# Fitting a minibinder to ribosomal-protein-alanine N-acetyltransferase

The site on this Bacillales ribosomal-protein-alanine N-acetyltransferase posed a mixed chemical problem. Nonpolar side chains lay among charged groups and exposed loop backbone, so a binder had to cover greasy surface without stranding polar atoms. No binder described here was made or assayed; all structures and binding effects were computed.

Target sequence: MAIISERLVFRPYNDGDFEFLMSLLSDPEVVRYIGNGKTRDRNDGKDFLNRIYRIYEFSEEMGLMVLVNKEDNTLIGHAGLVPQTIDGNKEIEIGYWISRKYWGKGYATESAKALLKYGNKQFDRKRFIALIQPNNFSSQKVAGKIGMELDKKIILGGKDVYVYATK

Starting minibinder sequence: MYKVTYNGEKFELTKEEIKEAVEKFQKENKLDELIEPLKAFLESKDPNYQVFAFIKGFLVYLVKIRGNSYYIAIQNGDKGLKFRIR

Here is the predicted structure of the unmutated complex.
Amino acid sequence: MAIISERLVFRPYNDGDFEFLMSLLSDPEVVRYIGNGKTRDRNDGKDFLNRIYRIYEFSEEMGLMVLVNKEDNTLIGHAGLVPQTIDGNKEIEIGYWISRKYWGKGYATESAKALLKYGNKQFDRKRFIALIQPNNFSSQKVAGKIGMELDKKIILGGKDVYVYATK
Amino acid sequence: MYKVTYNGEKFELTKEEIKEAVEKFQKENKLDELIEPLKAFLESKDPNYQVFAFIKGFLVYLVKIRGNSYYIAIQNGDKGLKFRIR
Repeated sequence: MAIISERLVFRPYNDGDFEFLMSLLSDPEVVRYIGNGKTRDRNDGKDFLNRIYRIYEFSEEMGLMVLVNKEDNTLIGHAGLVPQTIDGNKEIEIGYWISRKYWGKGYATESAKALLKYGNKQFDRKRFIALIQPNNFSSQKVAGKIGMELDKKIILGGKDVYVYATK
Repeated sequence: MYKVTYNGEKFELTKEEIKEAVEKFQKENKLDELIEPLKAFLESKDPNYQVFAFIKGFLVYLVKIRGNSYYIAIQNGDKGLKFRIR
């Protein structure tokens, strides 16, 4: 089953999406609460796209996918199931980045719900996580809306990070 | 072997079995309109080639990824076909 929501279809990246990826990676507001919070240059963008492709080689069900509006083919952001290792344990993260232009329209929650439904169906496990910096109140609200609860606090890349998890 | 989702159920199929599954799916859903777009997609040498279309109520995604790898997703409600070739 393809990953589909009310307004969105998820599709793989290809090289033709590089400028779209750069539009997310180079927007300081989009990256503010991700990693070290710094925008990335084009060489970093190429490395980022190659890491996306490597996840696709590892798993047919994982990796960041482009979010496309069903009605007009507008690219909204990207989202996906991302393999992580947290405190020595293998986890599956629900990750999403929405283009700033489309914030406040419910796309983050919509994508995260679609990924949770997809992940529950595709994997023999119930646990999915979100990794959210404490000051990112909007993402914490999204986690709550999809049924996640705060599981623990960790240090990741020198930053305090909340691990939200499904029950 | 390749993972294929057919009408919501998962299978592991060879490339030849995938060809049969595509033909079966086209016949079951009377999607003759897919024959030419799919052929053009598979034959295209454009590494960024993609098709997004509505055909008889089916959302149709055909996406080249990298090298010879590609993704096909066709969906209408409970009826669907999805797979990736590496």

Every substitution was in the binder, and each variant was built from and compared with the current lead, initially the starting design.

## p.Lys3Arg, p.Leu59Phe, p.Lys64Ser and p.Gln75Met

Lys3 lay against target Glu60, and Leu59 against target Ile4 and Lys70. Lys64 made a backbone hydrogen bond to target Asn14, while Gln75 touched target Ile4 and hydrogen-bonded to the Ala2 backbone.

With these four substitutions, binding was expected to decrease. The variant could not be placed reliably, and no single change could be blamed. The starting design remained the current lead.

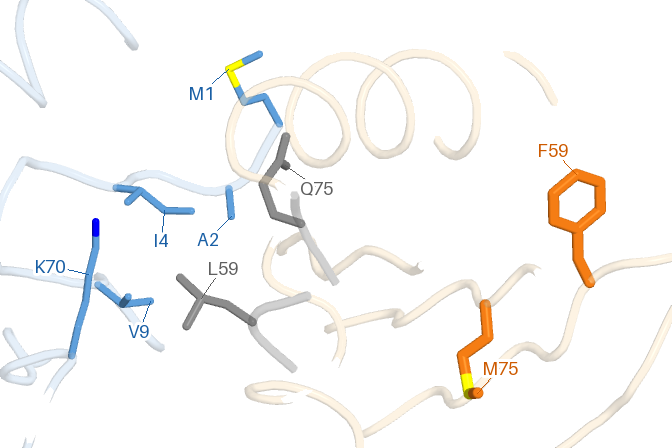
Close-up of p.Gln75Met and p.Leu59Phe on the earlier pose, with old side chains gray, new ones orange, and target residues including Ala2, Ile4 and Lys70 blue. Here and below, any dashes link polar atoms that lie close in one sampled model; the description keeps to bonds found in a majority of the models.

## p.Tyr2Met

Tyr2, on the first strand, had no lasting contact with the target. The predicted consequence of methionine for complex formation was a loss, and it was dropped. The binding position became uncertain, which direct contacts did not explain.

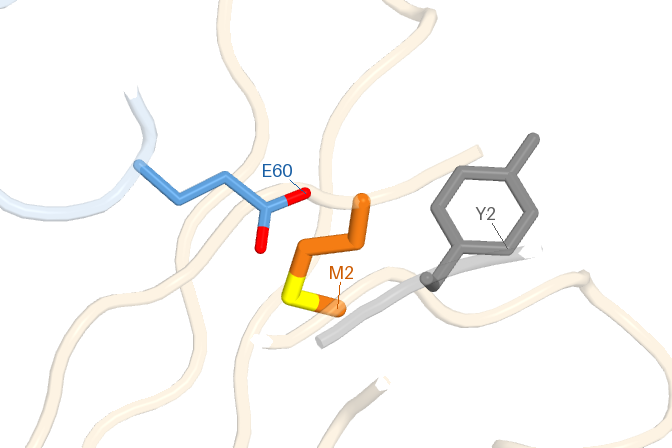
Close-up of p.Tyr2Met on the earlier pose, with target Glu60.

## p.Lys10Glu, p.Phe52Tyr, p.Ile65Leu and p.Arg84Tyr

Lys10 and Arg84 hydrogen-bonded to the backbone of target Gln122 and Tyr56, respectively, and Arg84 also touched Glu60. Phe52 rested on target Lys70 and Asn73, and Ile65 on target Pro12, Tyr53 and Tyr56.

This variant was predicted to bind more loosely and was set aside. No dependable complex emerged. Removing positive charges near an acidic target loop may have contributed, but the substitutions were not separated.

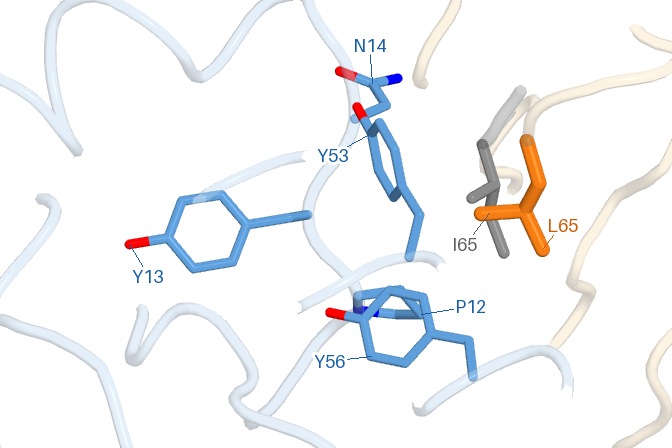
Close-up of p.Ile65Leu, with target Pro12, Tyr53 and Tyr56.

## p.Ala73Ser

Ala73, on the fifth strand, only grazed target Ala2. Serine here was computed to be unfavorable and was not kept. Its complex was poorly defined; a hydroxyl may have been unwelcome in a small nonpolar space.

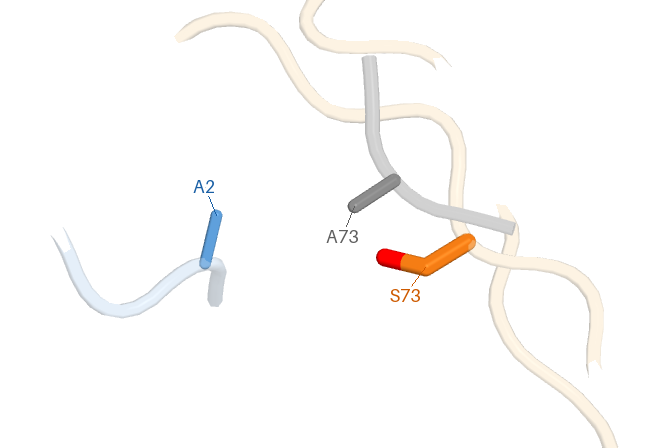
Close-up of p.Ala73Ser, with target Ala2.

## p.Arg84Pro

Arg84 reached from the sixth strand to the target's Tyr56 backbone and Glu60. With proline, binding was expected to fall below the current lead's, so arginine stayed. The variant found no settled position. Proline lacks both arginine's charge and a backbone NH, so it may have cost target contacts and disturbed the strand.

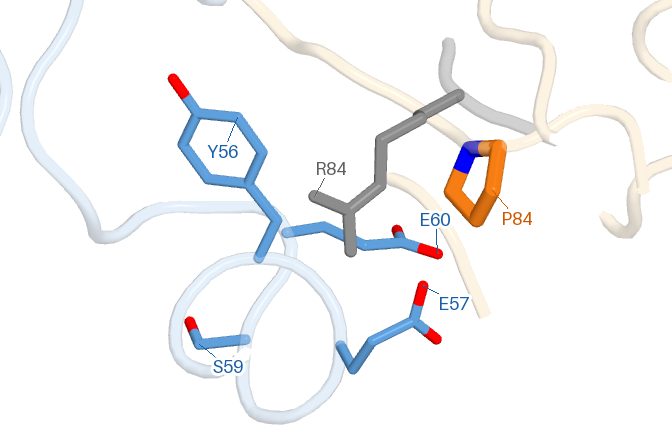
Close-up of p.Arg84Pro on the earlier pose, with target Tyr56 and Glu60.

## p.Asn48Arg, p.Gln50Arg, p.Phe52Ile and p.Tyr61Val

Asn48 met target Asp15 and Gly16, hydrogen-bonding to the latter's backbone, and Gln50 hydrogen-bonded to target Arg11. Phe52 touched target Lys70 and Asn73, while Tyr61 covered target Val9, Arg11 and Val68.

The modelled result was a loss in complex formation, and the set was discarded. No trustworthy arrangement was obtained. Repulsion between Arg50 and target Arg11 was one possible cause among several.

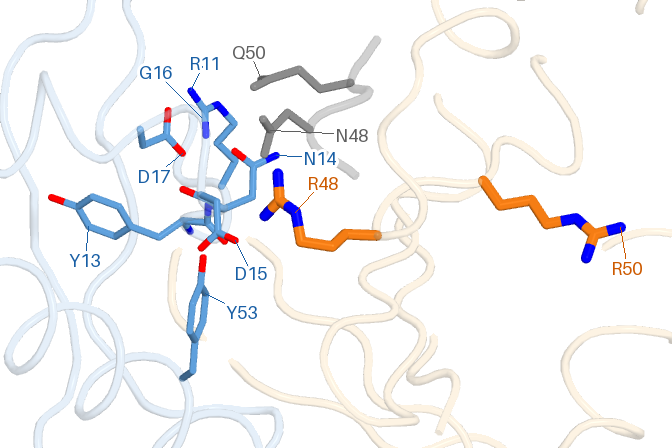
Close-up of p.Asn48Arg and p.Gln50Arg on the earlier pose, with target Arg11, Asp15 and Gly16.

## p.Val63Glu

Val63, on the fourth strand, leaned on target Arg11. The glutamate variant was predicted to hold the target more loosely and was abandoned. Although a salt bridge was conceivable, no reliable complex formed. Burying a carboxylate here probably cost more than charge pairing could repay.

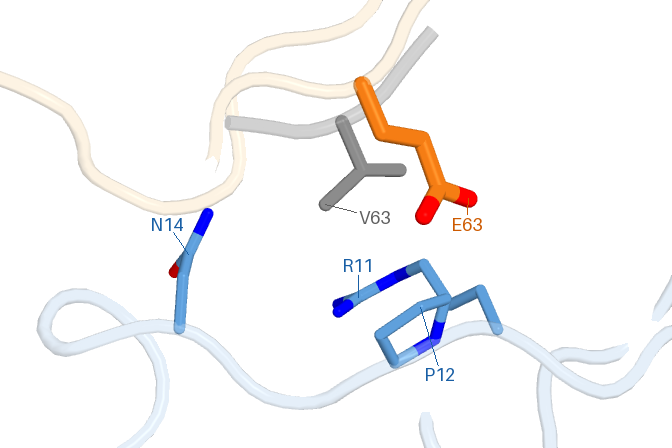
Close-up of p.Val63Glu on the earlier pose, with target Arg11, Pro12 and Asn14.

## p.Tyr49Lys

Tyr49, in a loop, brushed target Asn14. Lysine was computed to be strongly favorable, and this variant became the current lead.

Lys49 itself still only skimmed Asn14. However, neighboring Gln50 gained contact with target Asn14 and a hydrogen bond to Asp17, and Arg84 gained one to the target's Ser59 backbone. The benefit seemed indirect, perhaps from a better-seated loop or added positive charge near target acids.

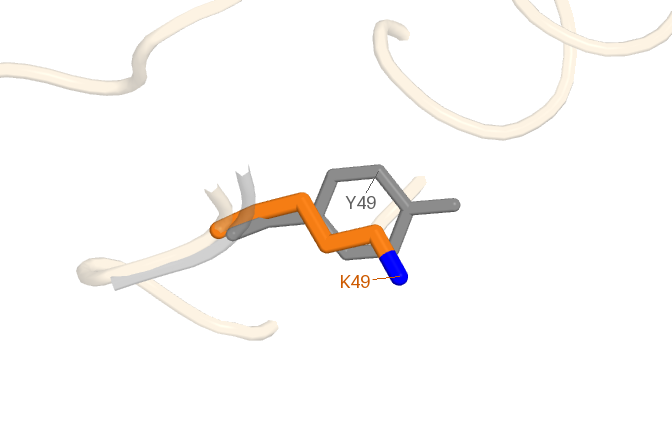
Close-up of p.Tyr49Lys, with no target residue near enough to draw.

## p.Phe52Ile

In the current lead, Phe52 on the third strand rested against target Asn73. With isoleucine as the only change, binding was expected to decrease sharply, and the variant was dropped. It could not be positioned with confidence. Among these particular neighbors, the branched side chain may have fitted poorly in the ring's place.

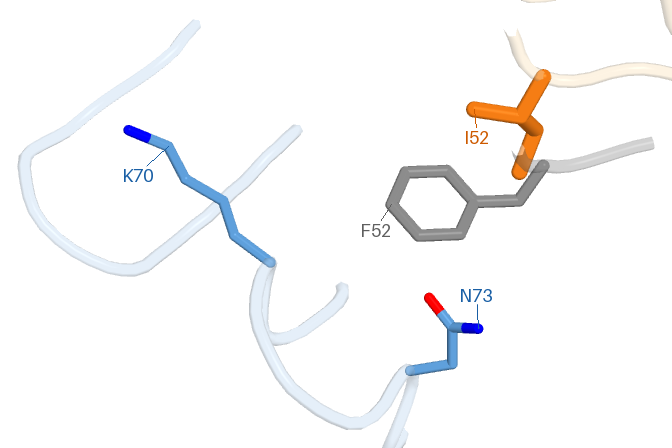
Close-up of p.Phe52Ile on the earlier pose, with target Lys70 and Asn73.

## p.Gln75Tyr

Gln75, on the fifth strand, now contacted target Met1 and Ile4. Tyrosine brought a predicted loss in complex formation and was not retained.

Tyr75 lay against target Ala2 and Ile4, while binder Thr5 lost both its side-on contact and its hydrogen bond with target Met1. The bulky ring probably shifted the target's N-terminus.

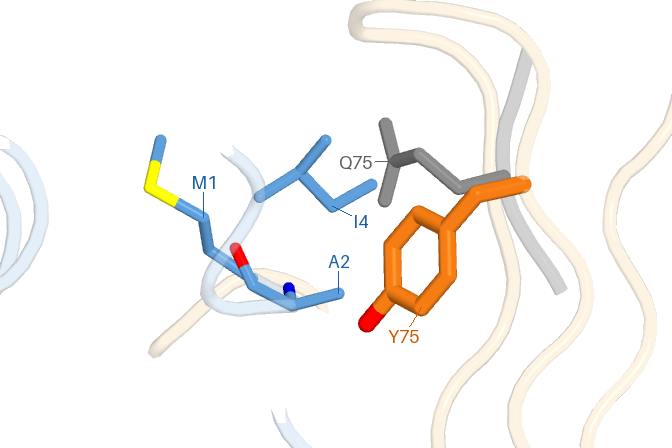
Close-up of p.Gln75Tyr, with target Met1, Ala2 and Ile4.

## p.Tyr2Leu

Tyr2 made glancing contact with target Glu60 in the current lead. The leucine variant was predicted to bind less tightly, so tyrosine stayed.

Leu2 had no persistent target contact. Binder Thr5 lost its hold on target Met1, and Val63 its contact with target Arg11. Together with the methionine result, this suggested that the ring supported the binder's own structure.

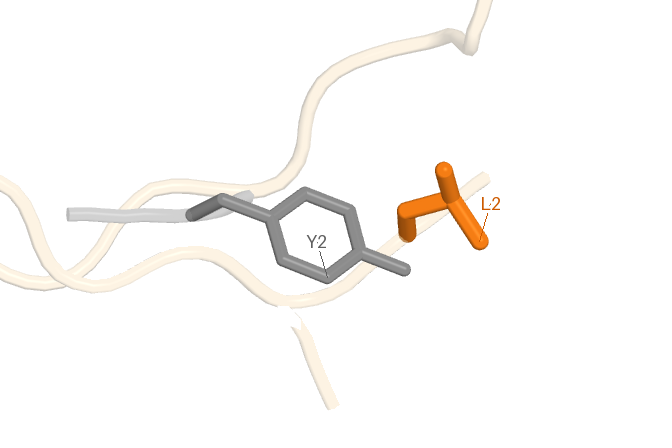
Close-up of p.Tyr2Leu, with the old binder laid onto the new pose and no target residue near enough to draw.

## p.Phe54Lys

Phe54, on the third strand, scarcely reached target Lys70. Lysine was modelled as highly favorable, and this variant became the current lead, retaining Lys49.

Lys54 hydrogen-bonded to the backbone of target Lys70 and formed a salt bridge with Glu71, although binder Arg84 lost its bond to target Ser59. A flexible cation apparently suited this polar loop much better than an underused ring.

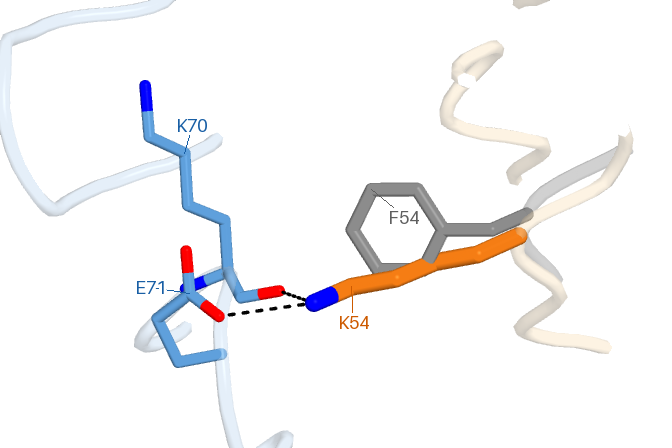
Close-up of p.Phe54Lys, with target Lys70 and Glu71.

## p.Ile65Val

Ile65, on the fourth strand, nestled against target Pro12 and Tyr53. With valine, binding was expected to decrease, and isoleucine was kept.

Val65 only grazed target Pro12, Tyr13 and Tyr56. Binder Lys10 gained a hydrogen bond to the target's Gln122 backbone, but Lys82 lost its bond to the Met1 backbone. The shorter side chain probably underfilled this nonpolar patch.

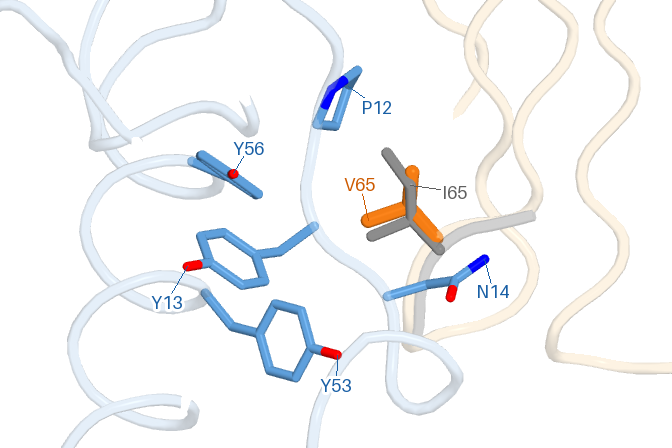
Close-up of p.Ile65Val, with target Pro12, Tyr53 and Tyr56.

## p.Asn48Arg, p.Arg66Gln, p.Tyr71Leu and p.Ala73Glu

Asn48 made a backbone hydrogen bond to target Asn14 and touched Asp15 and Gly16. Arg66 hydrogen-bonded to target Asn50 and lay on Tyr53. Tyr71 touched target Pro12, and Ala73 sat just within reach of target Ala2.

The predicted consequence was a large loss, and the set was discarded. No credible complex emerged. Several contacts changed together, so their individual importance remained unresolved.

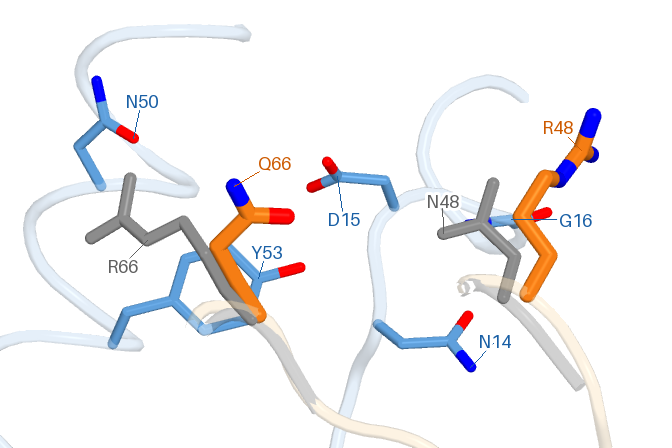
Close-up of p.Asn48Arg and p.Arg66Gln on the earlier pose, with target Asn14, Asp15, Asn50 and Tyr53.

## p.Asn76Glu

Asn76, on the fifth strand, had no regular partner on the target. The glutamate variant was predicted to bind about as before, leaving the current lead unchanged. Glu76 likewise stayed out of the interface, which probably explained the tolerance.

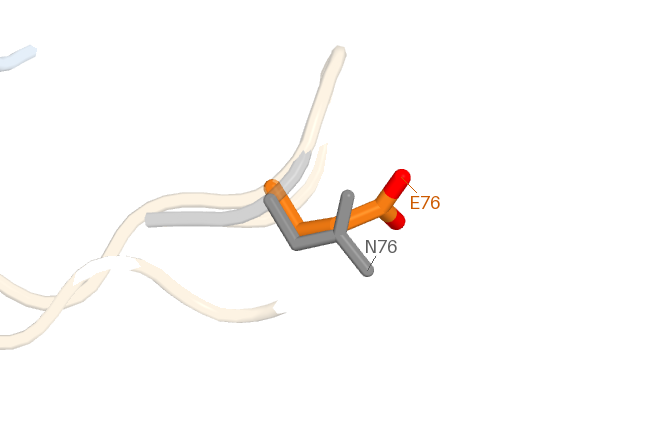
Close-up of p.Asn76Glu, with no target residue near enough to draw.

## p.Thr5Asn, p.Phe52Ile, p.Tyr61Val and p.Lys82Ser

Thr5 and Lys82 each touched target Met1 and hydrogen-bonded to its backbone; Lys82 also contacted target Ala2 and hydrogen-bonded to Tyr118. Phe52 met target Asn73, and Tyr61 covered target Val9 and Arg11.

The combination was computed to be favorable and became the current lead. Ile52 now covered target Val9, Arg11 and Val68, while Val61 only brushed Val9 and Arg11. Asn5 and Ser82 both touched target Met1, with Ser82 keeping the hydrogen bond. Elsewhere, binder Lys10 bonded to target Gln122, Gln50 bonded to target Arg11, and Leu59 touched target Ile4, while Val63 lost contact with target Asn14.

Shrinking position 61 may have opened room for Ile52, which had fared badly alone. However, the same pair had appeared in the discarded variant with Arg48 and Arg50, so context mattered, and no substitution could take sole credit.

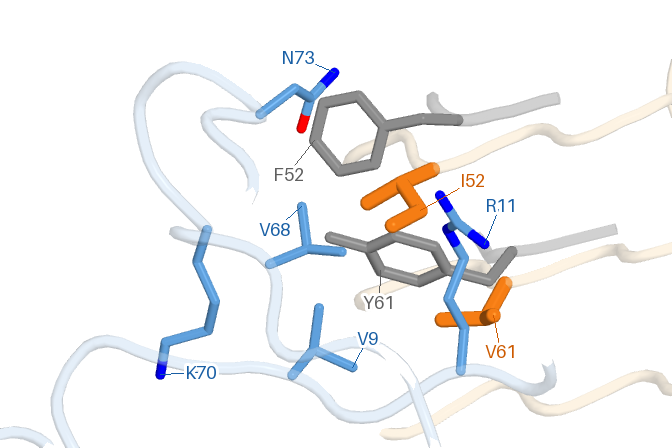
Close-up of p.Phe52Ile and p.Tyr61Val, with target Val9, Arg11, Val68, Lys70 and Asn73.

## The resulting design

The best design overall carried p.Thr5Asn, p.Tyr49Lys, p.Phe52Ile, p.Phe54Lys, p.Tyr61Val and p.Lys82Ser. It was predicted to bind far better than the start, with a confidently modelled interface.

Final sequence: MYKVNYNGEKFELTKEEIKEAVEKFQKENKLDELIEPLKAFLESKDPNKQVIAKIKGFLVVLVKIRGNSYYIAIQNGDKGLSFRIR

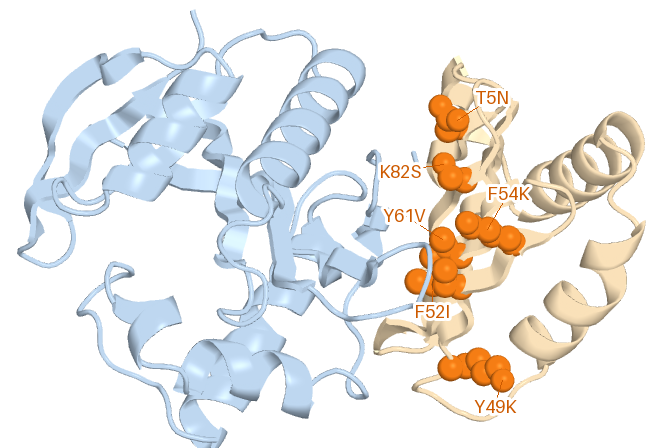
The whole final complex, with the target pale blue, the binder pale orange, and side chains differing from the start as orange spheres.

## What the target wanted from a binder

The predictions favored a well-fitted nonpolar center. Binder Ile65 covered target Pro12 and Tyr53, Val63 met target Arg11 and Pro12, and Leu59 met target Ile4 and Val9. Ile52 covered target Val9, Arg11 and Val68, but was favored only in a combination that included Val61.

Around that center, they favored cations facing target acids: Lys54 to Glu71, Arg66 to Asp15, Lys3 to Glu61, and Arg84 and Arg86 to Glu60. Lys49 appeared to help indirectly. Neutral polar residues completed the interface, with Asn48 and Gln50 along the target's Asn14 to Asp17 loop, and Asn5, Gln75 and Ser82 at its N-terminus. Many of these positions were never varied alone.

The predictions argued against glutamate at binder position 63, a shorter side chain at 65, serine at 73, tyrosine at 75, proline at 84, and aliphatic replacements for Tyr2.